The binder covered a patch of the thiol:disulfide interchange protein TlpA made mostly of loops. The patch took in the start of the chain, an aromatic side chain beside a pair of cysteines, and several stretches bearing charged residues.

Target sequence: MAFAKTPGEVAVGAVLPDATMTGLTVPYRKLSDFRGKPLIINVWASWCGPCRAEMGSLERLSRLKGASQFTLIGISTDDHPEAALVFVQRTGTSFGHFIDQRLVLENMLGADRLPLTVLVDAQGRVVDKIVGAREWDSPESLKLIGKAFRIRL

Starting design, a 71-residue minibinder: DDDDDYVSEELIEELLEVLKEYGFDEEYKEFVEYFKDPKNRTYEAYMPLRRFVHEKFKERGLDYVEYYRRR

All structures and binding effects described here were computed, and none was measured. Each round mutated the best design so far, called the baseline, and was compared with it.

## Round 1: R50K

The binder's R50, in helix 3, lay against the target's W47, hydrogen-bonded to the T77 backbone and formed a salt bridge with D79. Our model estimated that R50K diminished binding. Lysine kept the polar links and reached the target's L103, but lost W47. Arginine's broad, flat tip probably suited that indole ring better than a compact amine did.

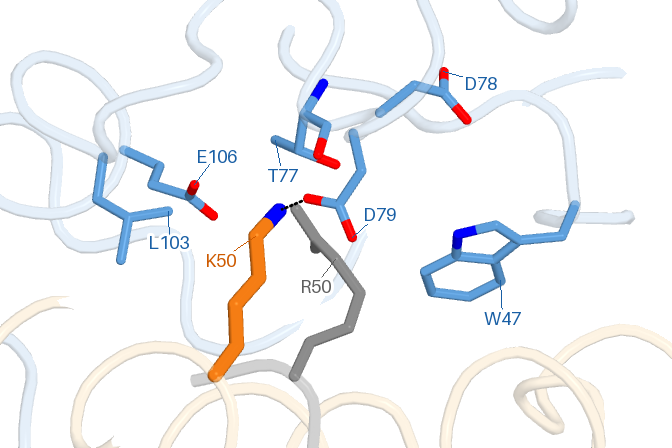
R50K near the target's W47, T77 and D79, with the old side chain gray, the new one orange and target residues blue. Only one of the repeated predictions is pictured each time, with dashes for its possible hydrogen bonds; a bond that most other predictions lack is treated as absent in the text.

## Round 2: M47F

The binder's M47, in helix 3, rested on the target's W47, D112, R113 and L114. With M47F installed, the binder was predicted to be inferior. Phenylalanine exchanged the target's R113 for E106, perhaps an awkward neighbor for a rigid ring unable to offer a conventional hydrogen bond.

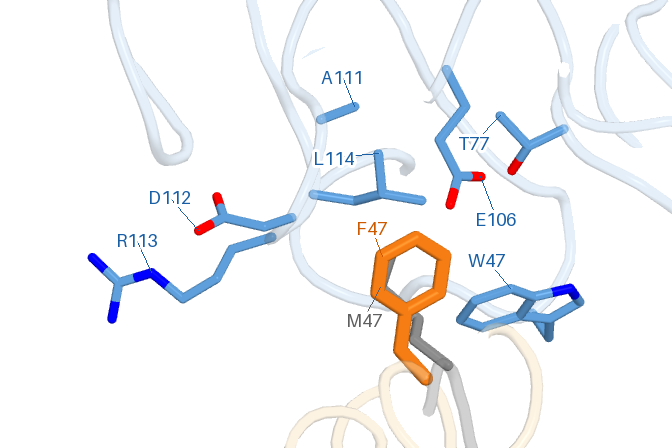
M47F among the target's W47, E106, D112, R113 and L114.

## Round 3: E27I, F31V, L49M, E66L

The binder's F31 covered the target's M1 and F3, while binder L49 only grazed F3. Binder E66 paired with the target's R102, and binder E27 had no lasting partner. Predicted binding deteriorated sharply after these mutations, and the complex could not be modelled reliably. Shrinking F31 may have cost hydrophobic contact, but no single cause was isolated.

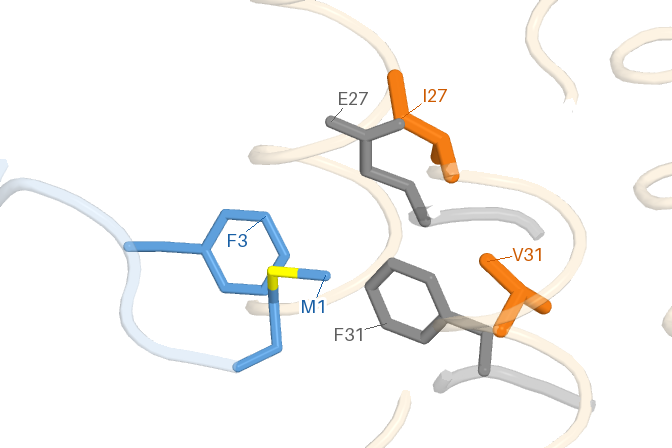
F31V and E27I near the target's M1 and F3, with the variant overlaid on the earlier pose.

## Round 4: E66M

The binder's E66, in helix 4, formed a salt bridge with the target's R102. Our model estimated that E66M left binding about the same. Methionine found no stable contact, so the bridge appeared dispensable, as charge pairs exposed to water often are.

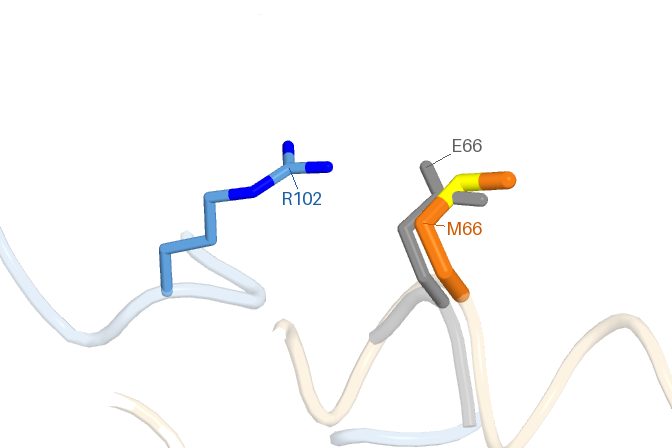
E66M beside the target's R102.

## Round 5: Y43S

The binder's Y43, in helix 3, touched the target's W47 and P50 and hydrogen-bonded to the L114 backbone. With Y43S installed, the binder was predicted to be superior, and it became the baseline. Serine retained only the W47 contact, and binder D4 let go of the target's G49. These losses did not explain the gain, though a smaller residue may have relieved crowding.

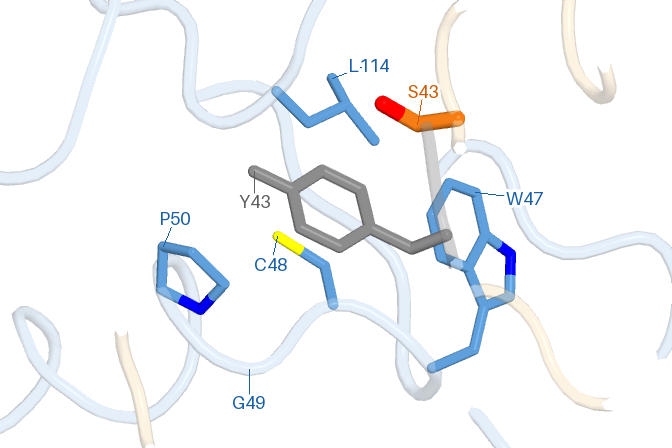
Y43S beside the target's W47, P50 and L114.

## Round 6: D5P, E30D, P48N, Y64H

Binder E30 touched the target's M1, binder P48 touched its F3, and binder Y64 skimmed its D79. The binder's D5 had no regular contact. Modelled binding deteriorated greatly after these mutations. The new H64 hydrogen-bonded to the target's Q101 backbone and met R102, but binder D30 and N48 made no lasting contacts. Losing hold of the target's first residues was one possible cause.

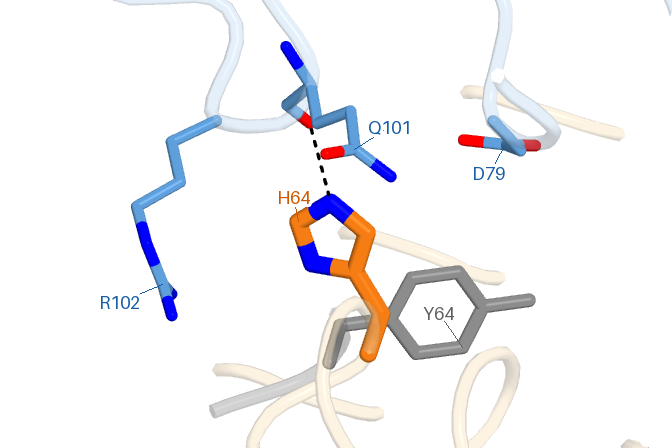
Y64H near the target's D79, Q101 and R102.

## Round 7: M47Y, F52W, H54A, E66W

In helix 3, binder M47 contacted the target's W47, D112 and L114, binder F52 its F3, and binder H54 its L103. Binder E66 paired with the target's R102. Our model estimated that these mutations severely diminished binding, and it gave no trustworthy arrangement. Larger rings may have crowded the interface while alanine left a gap.

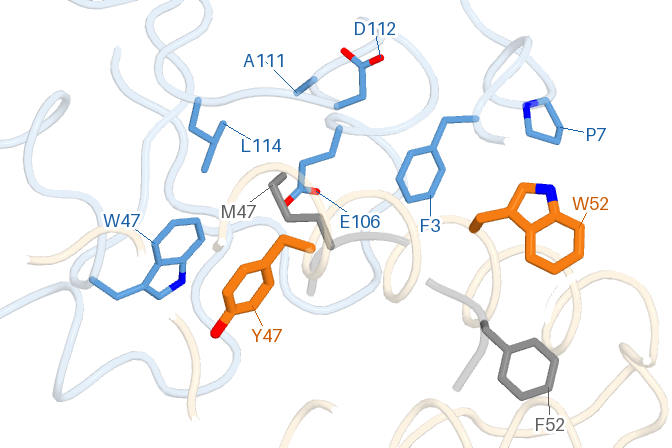
M47Y and F52W near the target's F3, W47, D112 and L114.

## Round 8: D4Y, Y68L

The binder's D4, in its opening loop, brushed the target's P50, and binder Y68, in helix 4, leaned on the target's H80. With D4Y and Y68L installed, the binder was predicted to be far superior, and both were carried forward.

The new Y4 only skimmed the target's G49 and P50, while L68 fitted against D79 and H80. Binder R50 and H54 gained hydrogen bonds to the target's T77 and D79, respectively. Leucine may have let helix 3 settle more closely, although neither mutation was tested alone.

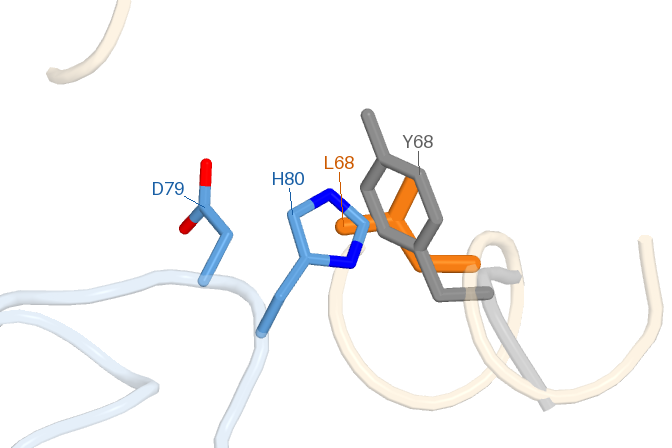
Y68L against the target's D79 and H80.

## Round 9: Y34L, R50Q

Binder Y34, in helix 2, touched the target's M1. Binder R50 hydrogen-bonded to the target's T77 and now paired with E106. Computed binding deteriorated steeply after these mutations, leaving the binder's placement uncertain. Glutamine could not form a salt bridge, making R50Q the likelier culprit given round 1.

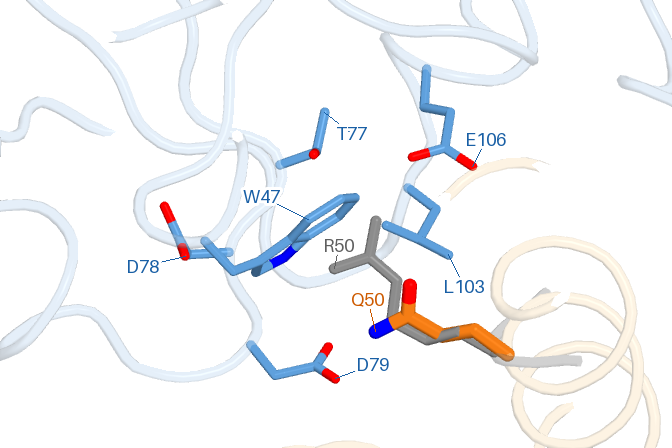
R50Q near the target's T77, D79 and E106, with the variant overlaid on the earlier pose.

## Round 10: Y6W, F31M, R50W, V65I

Binder Y6 grazed the target's W47, binder F31 covered its M1 and F3, binder R50 engaged its T77 and E106, and binder V65 met its Q101 and R102. Our model estimated that these mutations greatly diminished binding, and no dependable complex emerged. Tryptophan put uncharged bulk into an acidic site, a plausible cause, though the other mutations could have contributed.

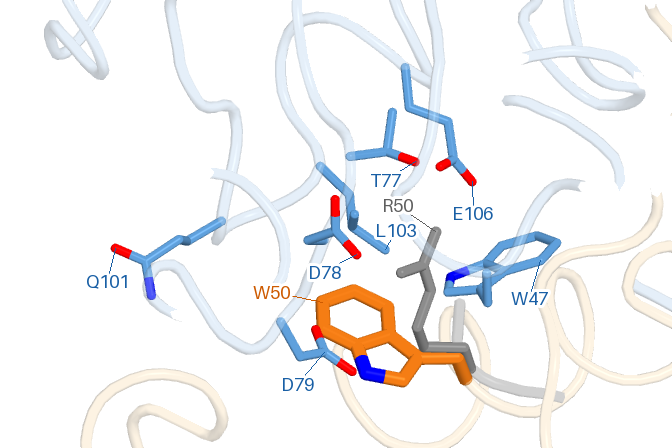
R50W near the target's W47, T77 and E106, with the variant overlaid on the earlier pose.

## Round 11: E9D, Y46F

The binder's Y46, in helix 3, lay against the target's W47, while binder E9, in helix 1, had no consistent contact. With E9D and Y46F installed, the binder was predicted to be roughly equivalent, so the baseline stood. D9 stayed unengaged and F46 still met the target's tryptophan, suggesting that the tyrosine hydroxyl added little.

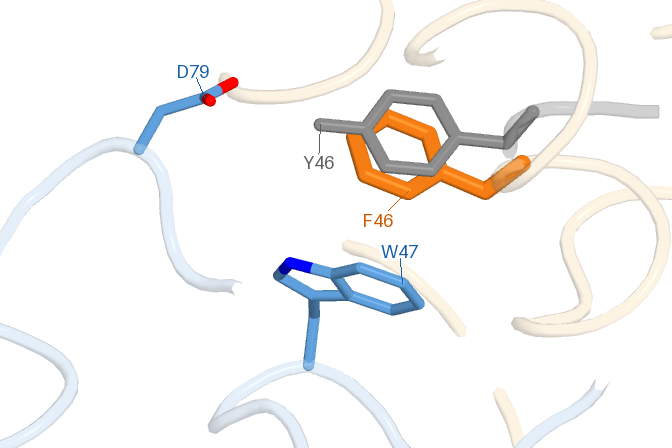
Y46F near the target's W47 and D79.

## Round 12: D3Y, M47A, H54F, L68F

Binder D3 touched the target's A53, and binder M47 its W47, D112 and L114. Binder H54 hydrogen-bonded to the target's D79 and touched L103, while binder L68 met its D79 and H80. Predicted binding deteriorated heavily after these mutations, with no credible placement. Alanine presumably left a cavity and phenylalanine could not replace histidine's hydrogen bond, but their effects were not separable.

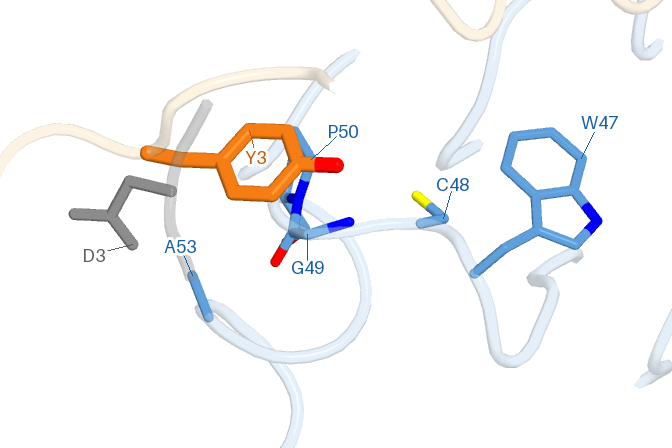
D3Y near the target's P50 and A53, with the variant overlaid on the earlier pose.

## Round 13: F52A

The binder's F52, in helix 3, no longer made steady contact with the target. Our model estimated that F52A diminished binding. Alanine made no contact either, yet binder F31 and Y34 both lost the target's M1. The ring may have supported helix 2 from within, showing how a residue could matter indirectly.

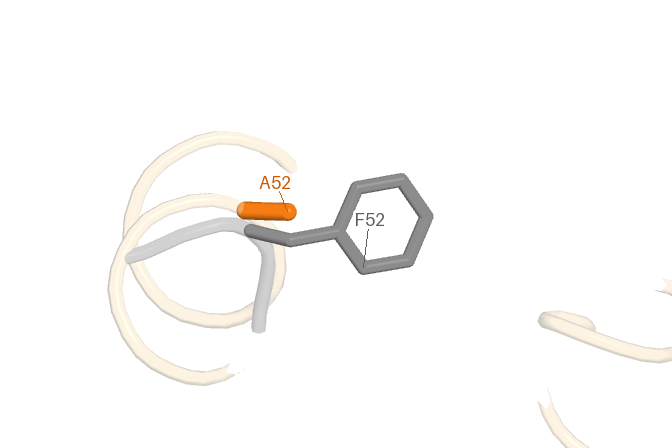
F52A, with no target residue close enough to be drawn.

## Round 14: E44D

The binder's E44, in helix 3, had no persistent partner in this baseline. With E44D installed, the binder was predicted to be about equivalent, and the mutation was not kept. Aspartate formed a salt bridge with the target's R113, but as in round 4, such a pair seemed to count for little.

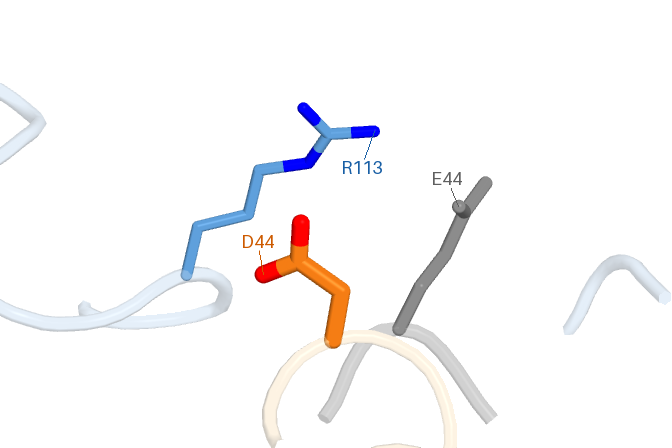
E44D beside the target's R113.

## Round 15: Y34L, K58R

Binder Y34 touched the target's M1, and binder K58, in helix 3, made no lasting contact. Modelled binding remained comparable after these mutations, and the baseline held. R58 hydrogen-bonded to the target's R102 backbone, while binder L34 and F31 lost their target contacts. Gain and loss may have cancelled. The tolerance of Y34L here pointed further toward R50Q in round 9.

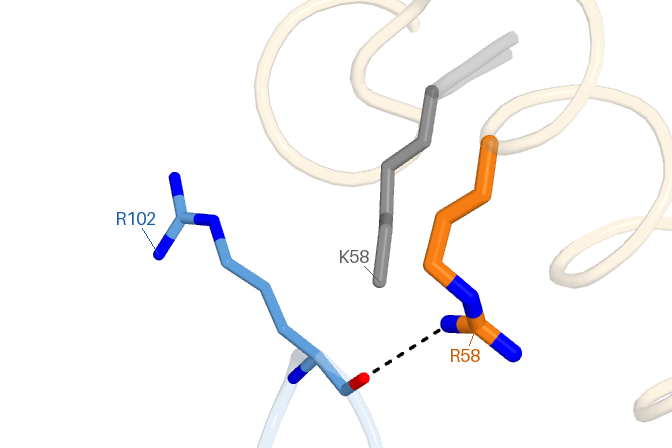
K58R beside the target's R102.

## Round 16: L15P, T42N, E44D, M47H

Binder M47 rested on the target's W47, D112 and L114. The binder's L15 in helix 1, T42 in a loop and E44 in helix 3 had no stable target contacts. Our model estimated that these mutations boosted binding, and all entered the baseline.

The new H47 lay against the target's W47, E106 and D112, hydrogen-bonding to E106 and the A111 backbone. Binder D44 paired with the target's R113, while P15 and N42 stayed unengaged. Histidine plausibly satisfied polar groups that methionine and phenylalanine could not. E44D alone had been neutral, but M47H was never isolated, so the credit remained shared.

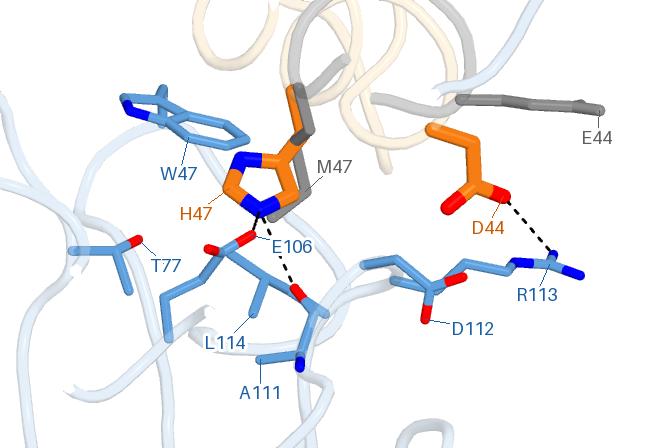
M47H and E44D near the target's W47, E106, A111 and R113.

## Round 17: D5Y, L11S, S43W, Y46L

Binder D5 hydrogen-bonded to the target's G49 backbone and touched P50. Binder L11, S43 and Y46 all met the target's W47, with S43 also reaching C48. With these mutations installed, the binder was predicted to be far inferior.

It adopted a different pose. Binder Y5 met the target's W47, binder S11 hydrogen-bonded to its D79, and binder L46 moved to its L103. Binder W43 lay among the target's W47, T77, D112 and L114, hydrogen-bonding to T77. Rebuilding the surface around the target's tryptophan apparently displaced the binder, and the new contacts did not compensate.

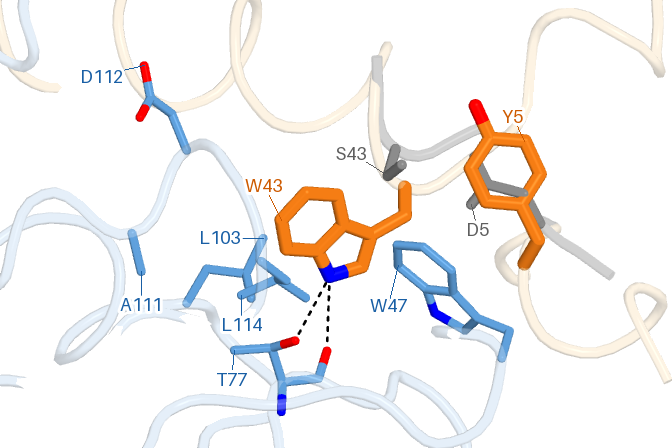
S43W and D5Y near the target's W47, T77 and L114, with the old binder overlaid on the new pose.

## Round 18: E30L, S43W, A45N, P48N

Binder E30 brushed the target's M1 and A2, and binder S43 touched its W47 and C48. Binder P48 rested on the target's F3, which binder A45 only skimmed. Predicted binding deteriorated drastically after these mutations, and no reliable complex was found. S43W and P48N had each appeared in another poorly ranked variant, so crowding near the target's W47 and lost contact with its F3 were both plausible causes.

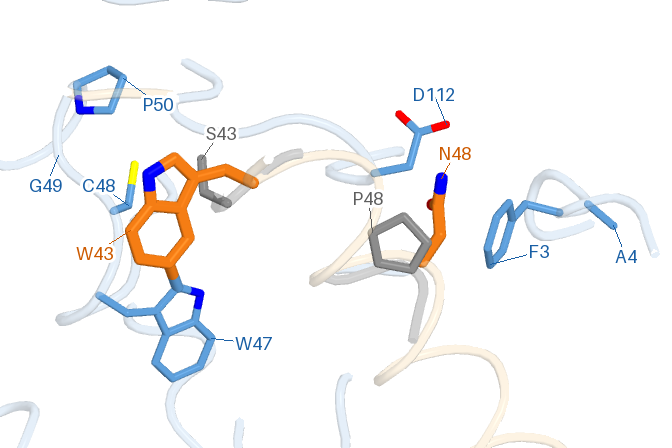
S43W and P48N near the target's F3, W47 and C48.

## What the predictions favored

The best design came from round 16 and carried D4Y, L15P, T42N, Y43S, E44D, M47H and Y68L. It was predicted to bind far better than the start, with a confidently modelled interface.

Final design: DDDYDYVSEELIEEPLEVLKEYGFDEEYKEFVEYFKDPKNRNSDAYHPLRRFVHEKFKERGLDYVEYLRRR

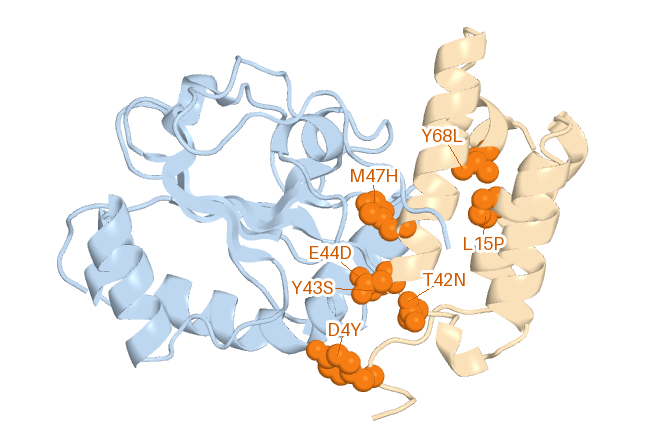
The final complex, with the target pale blue, the binder pale orange and side chains differing from the start as orange spheres.

Helix 3 carried most of the interface. The predictions favored enclosing the target's W47 with leucine at binder position 11, a small residue at 43 and an aromatic ring at 46. Beside it, the target's acidic D79 and E106 suited positive charges and hydrogen-bond donors: arginine at binder positions 50 and 51, and histidine at 47 and 54. Arginine 50 had the most direct support, while arginine 51 was never varied.

Toward the edges, the predictions favored binder Y4 and L68 as a pair, lying against the target's P50 and D79, respectively. They also favored keeping binder F52 as a likely internal support and, less certainly, P48 against the target's F3. Salt bridges from binder positions 44 and 66 mattered little. The changes to avoid were replacing the binder's R50, putting phenylalanine at its position 47, hollowing out 52 and, probably, returning bulk to 43.